Biochemist: An arginine juts from a loop at this site on the target, an AAA family ATPase from an Anaerolineae bacterium. Our binder is a 77-residue minibinder.

Target: MKLVVLYGPPAAGKYTIAKAIAENLGYKLFHNHLTVDLLKNVFEFGSPGFFELSQTIRLLIFERATQQNVTGIVFTFVYEKDVDDNFVRKLIKTVTSNGGEIVFIQIDCEKDELLKRVTDESRKAFKKVRSQEGLLATLNTRNITSAIDFVDSYRIENTNLSVQDTVEKALEIIKAD

Starting binder: NELEDEVKEIEKLFKNFGSRSGSFDEAKNDAFAKSFTEQFLAKKGMEFSGNLKDLSLETAKELREAMEDFAEDFYRQ

A model of the two together, with the target as the first chain:
């Protein structure tokens, strides 16, 4: 199994890019909202243990998918430096110890372009972050734009790229890896 | 009172956002909370005193709703 991890800040276009990659390769798309929506049937969002349970479910799914030789999964992720490192290390161990491969692709985008994109009307239909206040506060106070520095990570800077151009670059990376 | 209850819910939302990956940094949480609140209030033509208890009940409810929507949307990313 190959796990493709697209990571970067909100409004970088990760979901749209991931969907197109998955369709082109015949891979499965795994978005974080799937786990959140599942858990909200039983638990209030942010209740004690909610986020820990969400991470546990994601890791169990990737473990089983690797063991059953699912061809590939595209997973989208907002990485916060230091804060998310333990989850990323567990993700690597889970996939590689079960004989799978993992590819990290950072979608990098300039802050001003992210703030412009976050208000896009199409994001409302997917319940994505649309708050400039929230995104700006996060960008100013938390490190969500760094590459994961303990993996071999590819980088696509997409400030001036179309979604299609970004997808083509990502496909070249995934097919060569 | 009602304002105190809203402020407690707002602080809970900030803490939950700050701890979403299983770790918590109080300084980062405080910086985010201040920045979010300042920007939210600035769009309404208001300045932040530094204390959520100085907000009107109506403004505190609007801030809570705005933060709640953002935190959920962010985590769904």
């Amino acid at each position: 199994m190959k796990l493709v991890v697209l990571y970067g800040p909100p409004a970088a276009g990760k979901y749209t890019i991931a969907k197109a990659i998955a369709e082109n390769l015949g891979y499965k798309l795994f978005h974080n909202h799937l786990t959140v929506d599942l858990l909200k049937n039983v638990f209030e969002f942010g209740s004690p243990g909610f986020f820990e349970l969400s991470q546990t479910i994601r890791l169990l799914i990737f473990e089983r998918a690797t063991q059953q030789n699912v061809t590939g999964i595209v997973f989208t992720f907002v990485y916060e430096k230091d804060v998310d490192d333990n989850f990323v290390r567990k993700l690597i161990k889970t996939v590689t110890s079960n004989g799978g491969e993992i590819v990290f692709i950072q979608i990098d985008c300039e802050k001003d372009e992210l703030l412009k994109r976050v208000t896009d009307e199409s994001r409302k239909a997917f319940k994505k972050v649309r708050s400039q206040e929230g995104l700006l506060a996060t960008l100013n106070t938390r490190n969500i734009t760094s590459a994961i520095d303990f993996v071999d990570s590819y980088r696509i800077e997409n400030t001036n790229l179309s979604v299609q151009d970004t997808v083509e670059k990502a496909l070249e990376i995934i097919k060569a890896d | 009172n009602e304002l105190e209850d809203e402020v407690k819910e707002i602080e809970k939302l900030f803490k939950n956002f700050g701890s979403r990956s299983g770790s918590f940094d109080e300084a980062k949480n405080d910086a985010f909370a201040k920045s979010f609140t300042e920007q939210f209030l600035a769009k309404k033509g208001m300045e932040f005193s530094g204390n959520l208890k100085d907000l009107s009940l109506e403004t505190a409810k609007e801030l809570r709703e705005a933060m709640e929507d953002f935190a959920e949307d962010f985590y769904r990313q």

Structural biologist: That is the target's Arg142. All structures and binding effects here are computed, not observed. Each mutant is compared with the template, the best design so far.

Biochemist: Would K28W, in the binder's second helix, hurt binding?

Structural biologist: Yes, it is predicted to. Lys28 only grazes the target, whereas tryptophan packs against target Thr141 and Arg142 and hydrogen-bonds to the Thr141 backbone. But binder Ala31 loses Thr141, so the ring may crowd its neighbour.

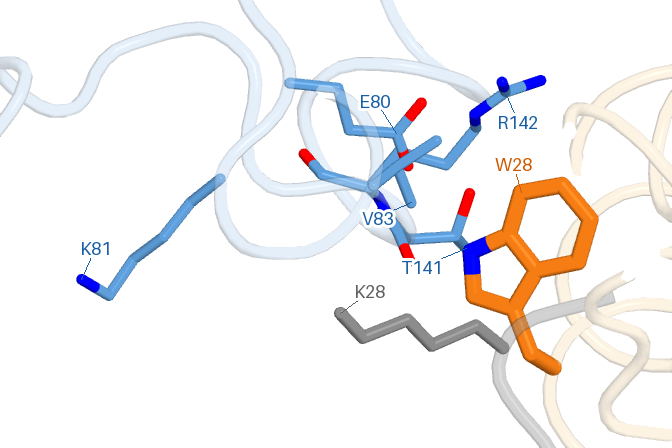
K28W near target Thr141 and Arg142, with the old side chain gray, the new orange and target residues blue. Each close-up shows one of several predicted models, with close polar atoms joined by dashes; the text goes by what most predictions agree on, which may be fewer bonds.

Biochemist: Consider S21G/S35N. Does it raise, lower or preserve binding?

Structural biologist: It raises predicted binding, making this the template. In the binder's loop, Gly21 gives up serine's hydrogen bond to target Asp84. In the second helix, Asn35 keeps target Ala137, adds Thr141 and hydrogen-bonds to Asn140. The longer amide may help, but neither mutation is tested alone.

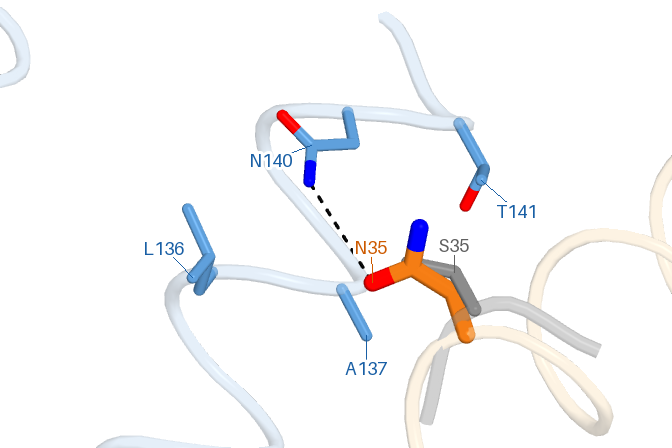
S35N beside target Ala137, Asn140 and Thr141.

Biochemist: Is binding lower or higher after F17Y, in the first helix?

Structural biologist: Lower, as modelled. Both rings lie against target Arg142, and tyrosine adds a hydrogen bond to Thr138. Perhaps that bond cannot repay the cost of taking a hydroxyl out of water.

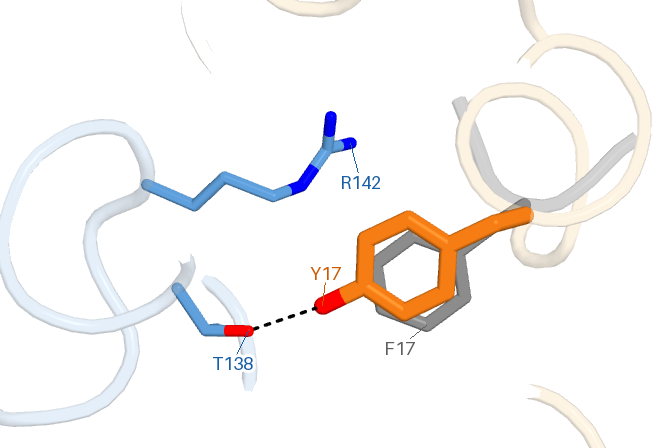
F17Y with target Thr138 and Arg142.

Biochemist: Would binding suffer with A27E/Q39L, both in the second helix?

Structural biologist: No, it is predicted to improve, and both carry forward. Binder position 27 has no lasting target contact either way. Leu39 keeps glutamine's contacts with target Glu133 and Leu136 and adds Ala137. Leucine plausibly suits that partly nonpolar surface, though Glu27 could contribute indirectly.

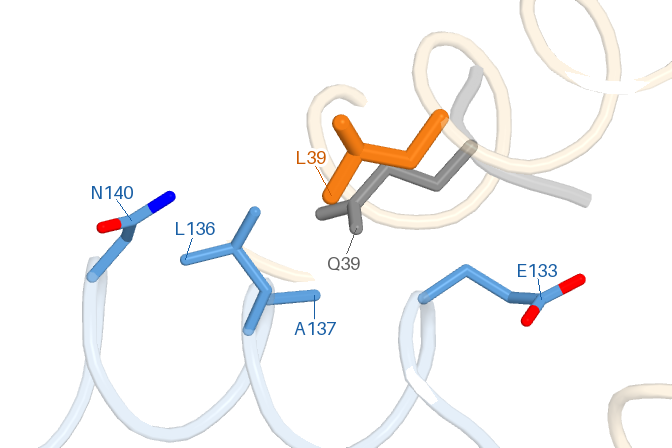
Q39L with target Glu133, Leu136 and Ala137.

Biochemist: What does F17E/Q77N do to binding?

Structural biologist: It lowers predicted binding sharply. Glu17 hardly reaches target Arg142, losing the ring's packing and a backbone hydrogen bond. At the binder's tail, the shorter Asn77 loses glutamine's packing on target Pro10, Val78 and Val129. Either loss could matter.

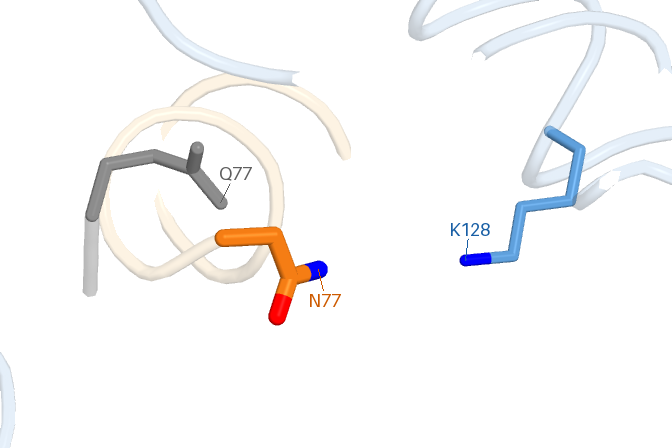
Q77N near target Lys128, with the old binder overlaid on the new pose.

Biochemist: Lower or higher after R20F/R76D?

Structural biologist: Predicted lower. In the binder's loop, Phe20 trades arginine's salt bridges with target Glu80 and Asp84 for contact with Phe51. In the third helix, Asp76 keeps a backbone hydrogen bond to target His33 but loses the bridge to Asp37. Both acidic patches probably prefer a positive partner.

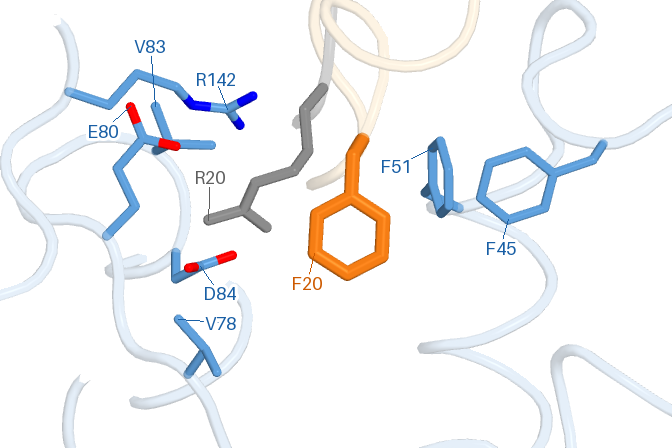
R20F among target Phe51, Glu80, Asp84 and Arg142.

Biochemist: Would N35D/F40W, in the second helix, weaken binding?

Structural biologist: Yes, the prediction is weaker. Asp35 loses the hydrogen bond to target Asn140, perhaps because aspartate has no side-chain donor. Trp40 packs against target Glu133, which phenylalanine only brushed, but binder Phe36 and Leu39 lose Ala137.

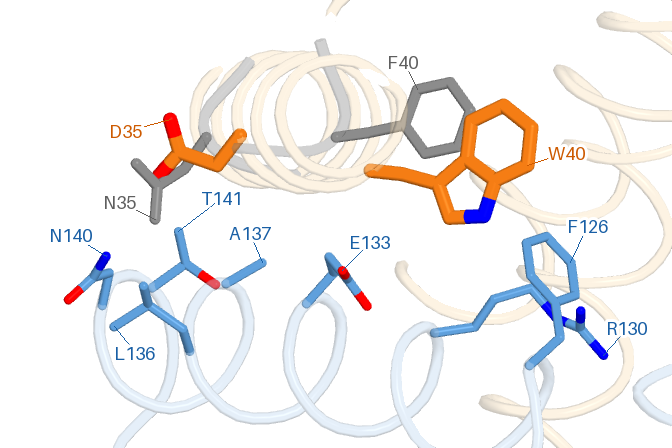
N35D/F40W with target Glu133, Ala137 and Asn140.

Biochemist: Consider F17L. What happens to binding?

Structural biologist: It falls steeply in the prediction. Like glutamate, leucine scarcely meets target Arg142, and the backbone hydrogen bond goes. Hydrophobicity alone seems insufficient; a flat aromatic face probably suits the arginine better.

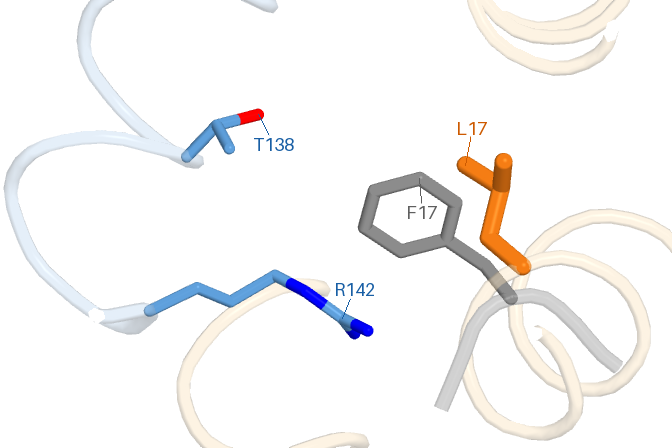
F17L beside target Thr138 and Arg142.

Biochemist: Is binding lower or higher with R20I/Y75R?

Structural biologist: Lower, by computation. Ile20 packs against target Phe45 and Phe51 but forfeits both salt bridges. In the third helix, Arg75 loses tyrosine's contact with Phe51 and brings positive charge near target Lys40. Both plausibly cost something.

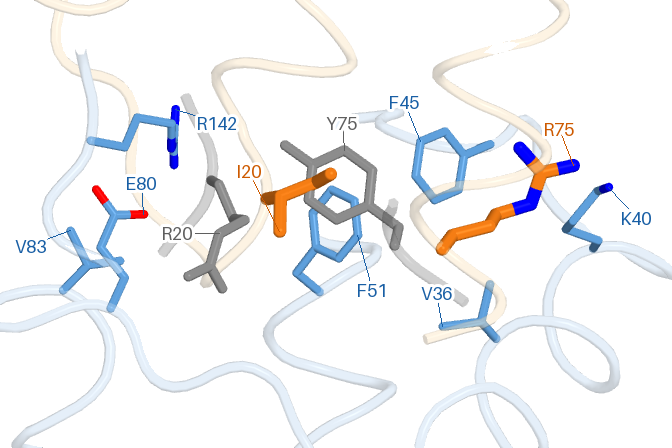
R20I/Y75R with target Lys40, Phe45, Phe51 and Glu80.

Biochemist: Would E11L, in the first helix, harm binding?

Structural biologist: No, predicted binding improves, and this becomes the template. Neither side chain makes steady contact with the target, so the interface offers no explanation. Leucine might stabilize the binder's fold, but that is conjecture.

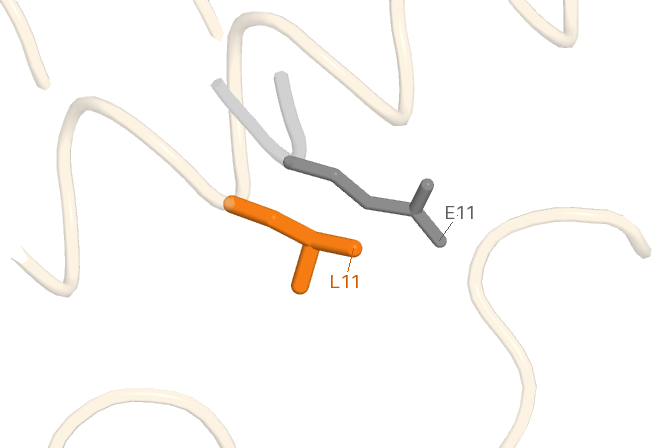
E11L, with no target residue close enough to draw.

Biochemist: Does G18F, also in the first helix, raise, lower or preserve binding?

Structural biologist: It lowers predicted binding greatly. Glycine's backbone hydrogen-bonds to target Arg142. Phenylalanine packs against that arginine instead, and binder Phe32 loses its own contact with it. The close approach probably leaves little room for a side chain.

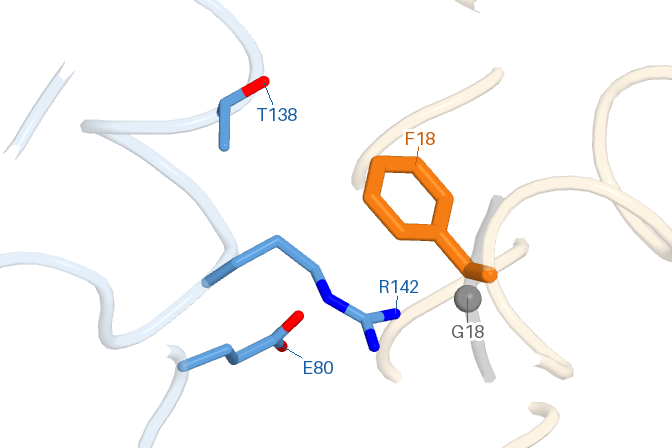
G18F with target Glu80, Thr138 and Arg142.

Biochemist: And after R20Y/G21P, lower or higher?

Structural biologist: Lower, in the models. Tyr20 packs against target Phe51 and Val83 and hydrogen-bonds to Asp84, but the salt bridges are gone again. Pro21, like glycine, only skims the target and may constrain the loop. Binder Gly18 also loses its bond to Arg142.

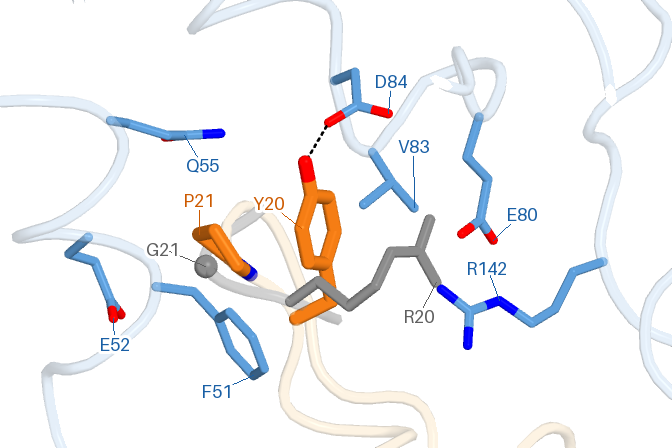
R20Y/G21P with target Phe51, Glu80, Val83 and Asp84.

Biochemist: Would binding suffer with K28E/F70N?

Structural biologist: Yes, severely, according to the prediction. Glu28 places negative charge near target Glu80. In the third helix, Asn70 keeps target Gly134 but loses the ring's packing against Leu135. Repulsion and lost nonpolar contact could both contribute.

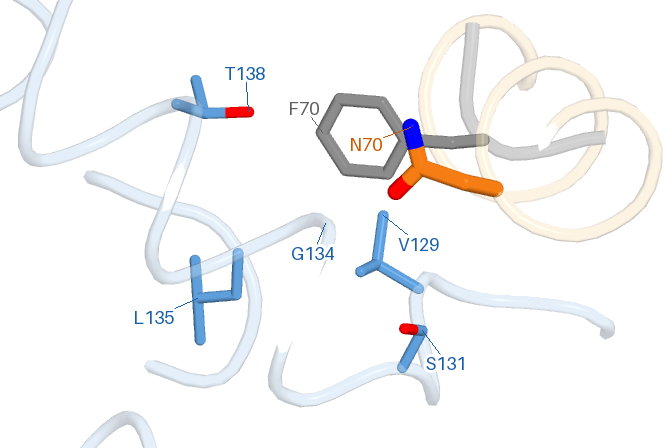
F70N beside target Gly134 and Leu135.

Biochemist: Consider N29R/E72A, in the second and third helices. Which way does binding go?

Structural biologist: Far down, as computed. Arg29 loses asparagine's faint contact with target Arg142. Ala72 gives up glutamate's salt bridge to target Lys40 and its packing on Phe45. That is the more obvious loss, though it isn't isolated.

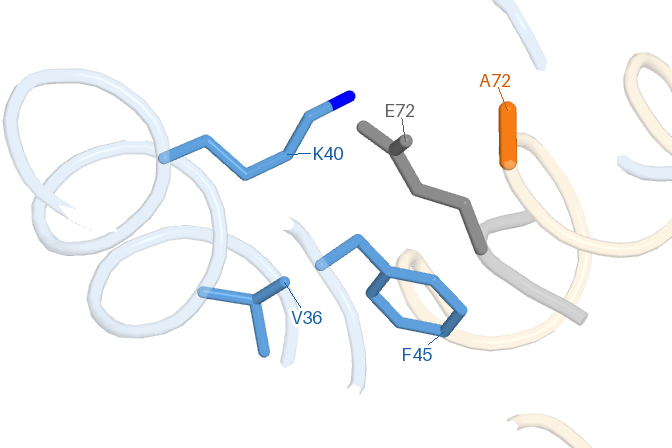
E72A with target Val36, Lys40 and Phe45.

Biochemist: Is binding lower or higher after N29G/D73L?

Structural biologist: Much lower, in the prediction. Leu73 packs against target Phe126 and Ser131, where aspartate only grazed Ser131. Gly29 makes no lasting contact and may loosen the second helix. As in the previous three mutants, binder Gly18 and Phe32 lose target Arg142, so the cause is uncertain.

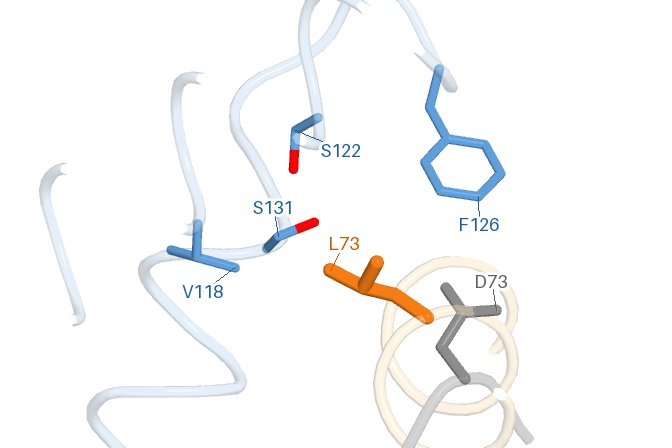
D73L near target Phe126 and Ser131.

Biochemist: Which design is best overall?

Structural biologist: The one carrying E11L/S21G/A27E/S35N/Q39L. It is predicted to bind far better than the start, with a confidently modelled interface.

Final binder: NELEDEVKEILKLFKNFGSRGGSFDEEKNDAFAKNFTELFLAKKGMEFSGNLKDLSLETAKELREAMEDFAEDFYRQ

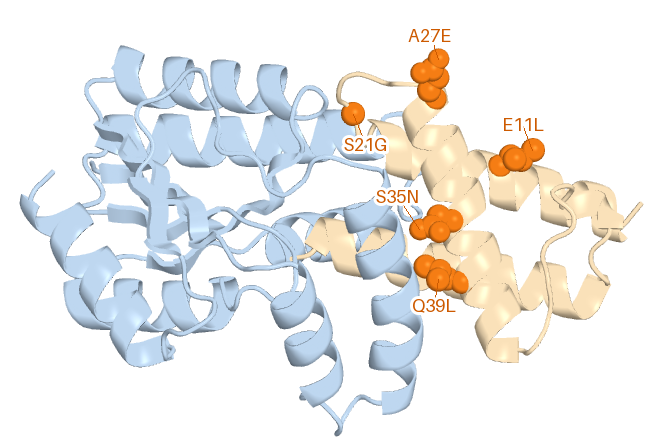
The final complex, with the target pale blue, the binder pale orange and side chains differing from the start as orange spheres.

Biochemist: So what does this target want from a binder?

Structural biologist: Around target Arg142, the predictions favor binder Phe17 and Gly18, the best-isolated preferences, although Phe17 has no steady contact in the final model. Paired mutations suggest keeping complementary charges: binder Arg20 for target Glu80 and Asp84, Glu72 for Lys40, and Arg76 for Asp37.

Along the target helix from Glu133 to Thr141, they favor a hydrogen-bonding amide at binder position 35, leucine at 39 and phenylalanine at 70. Binder Tyr75 supplies a ring for target Phe45 and Phe51. Binder Phe32, Phe36 and Phe74 also pack at the interface but are never varied. Leucine is favored at 11, for reasons unknown.

The predictions argue against bulk at binder positions 18 and 28, losing the ring at 17 or adding a hydroxyl to it, and trading salt bridges for packing. Extra contacts alone do not ensure better predicted binding.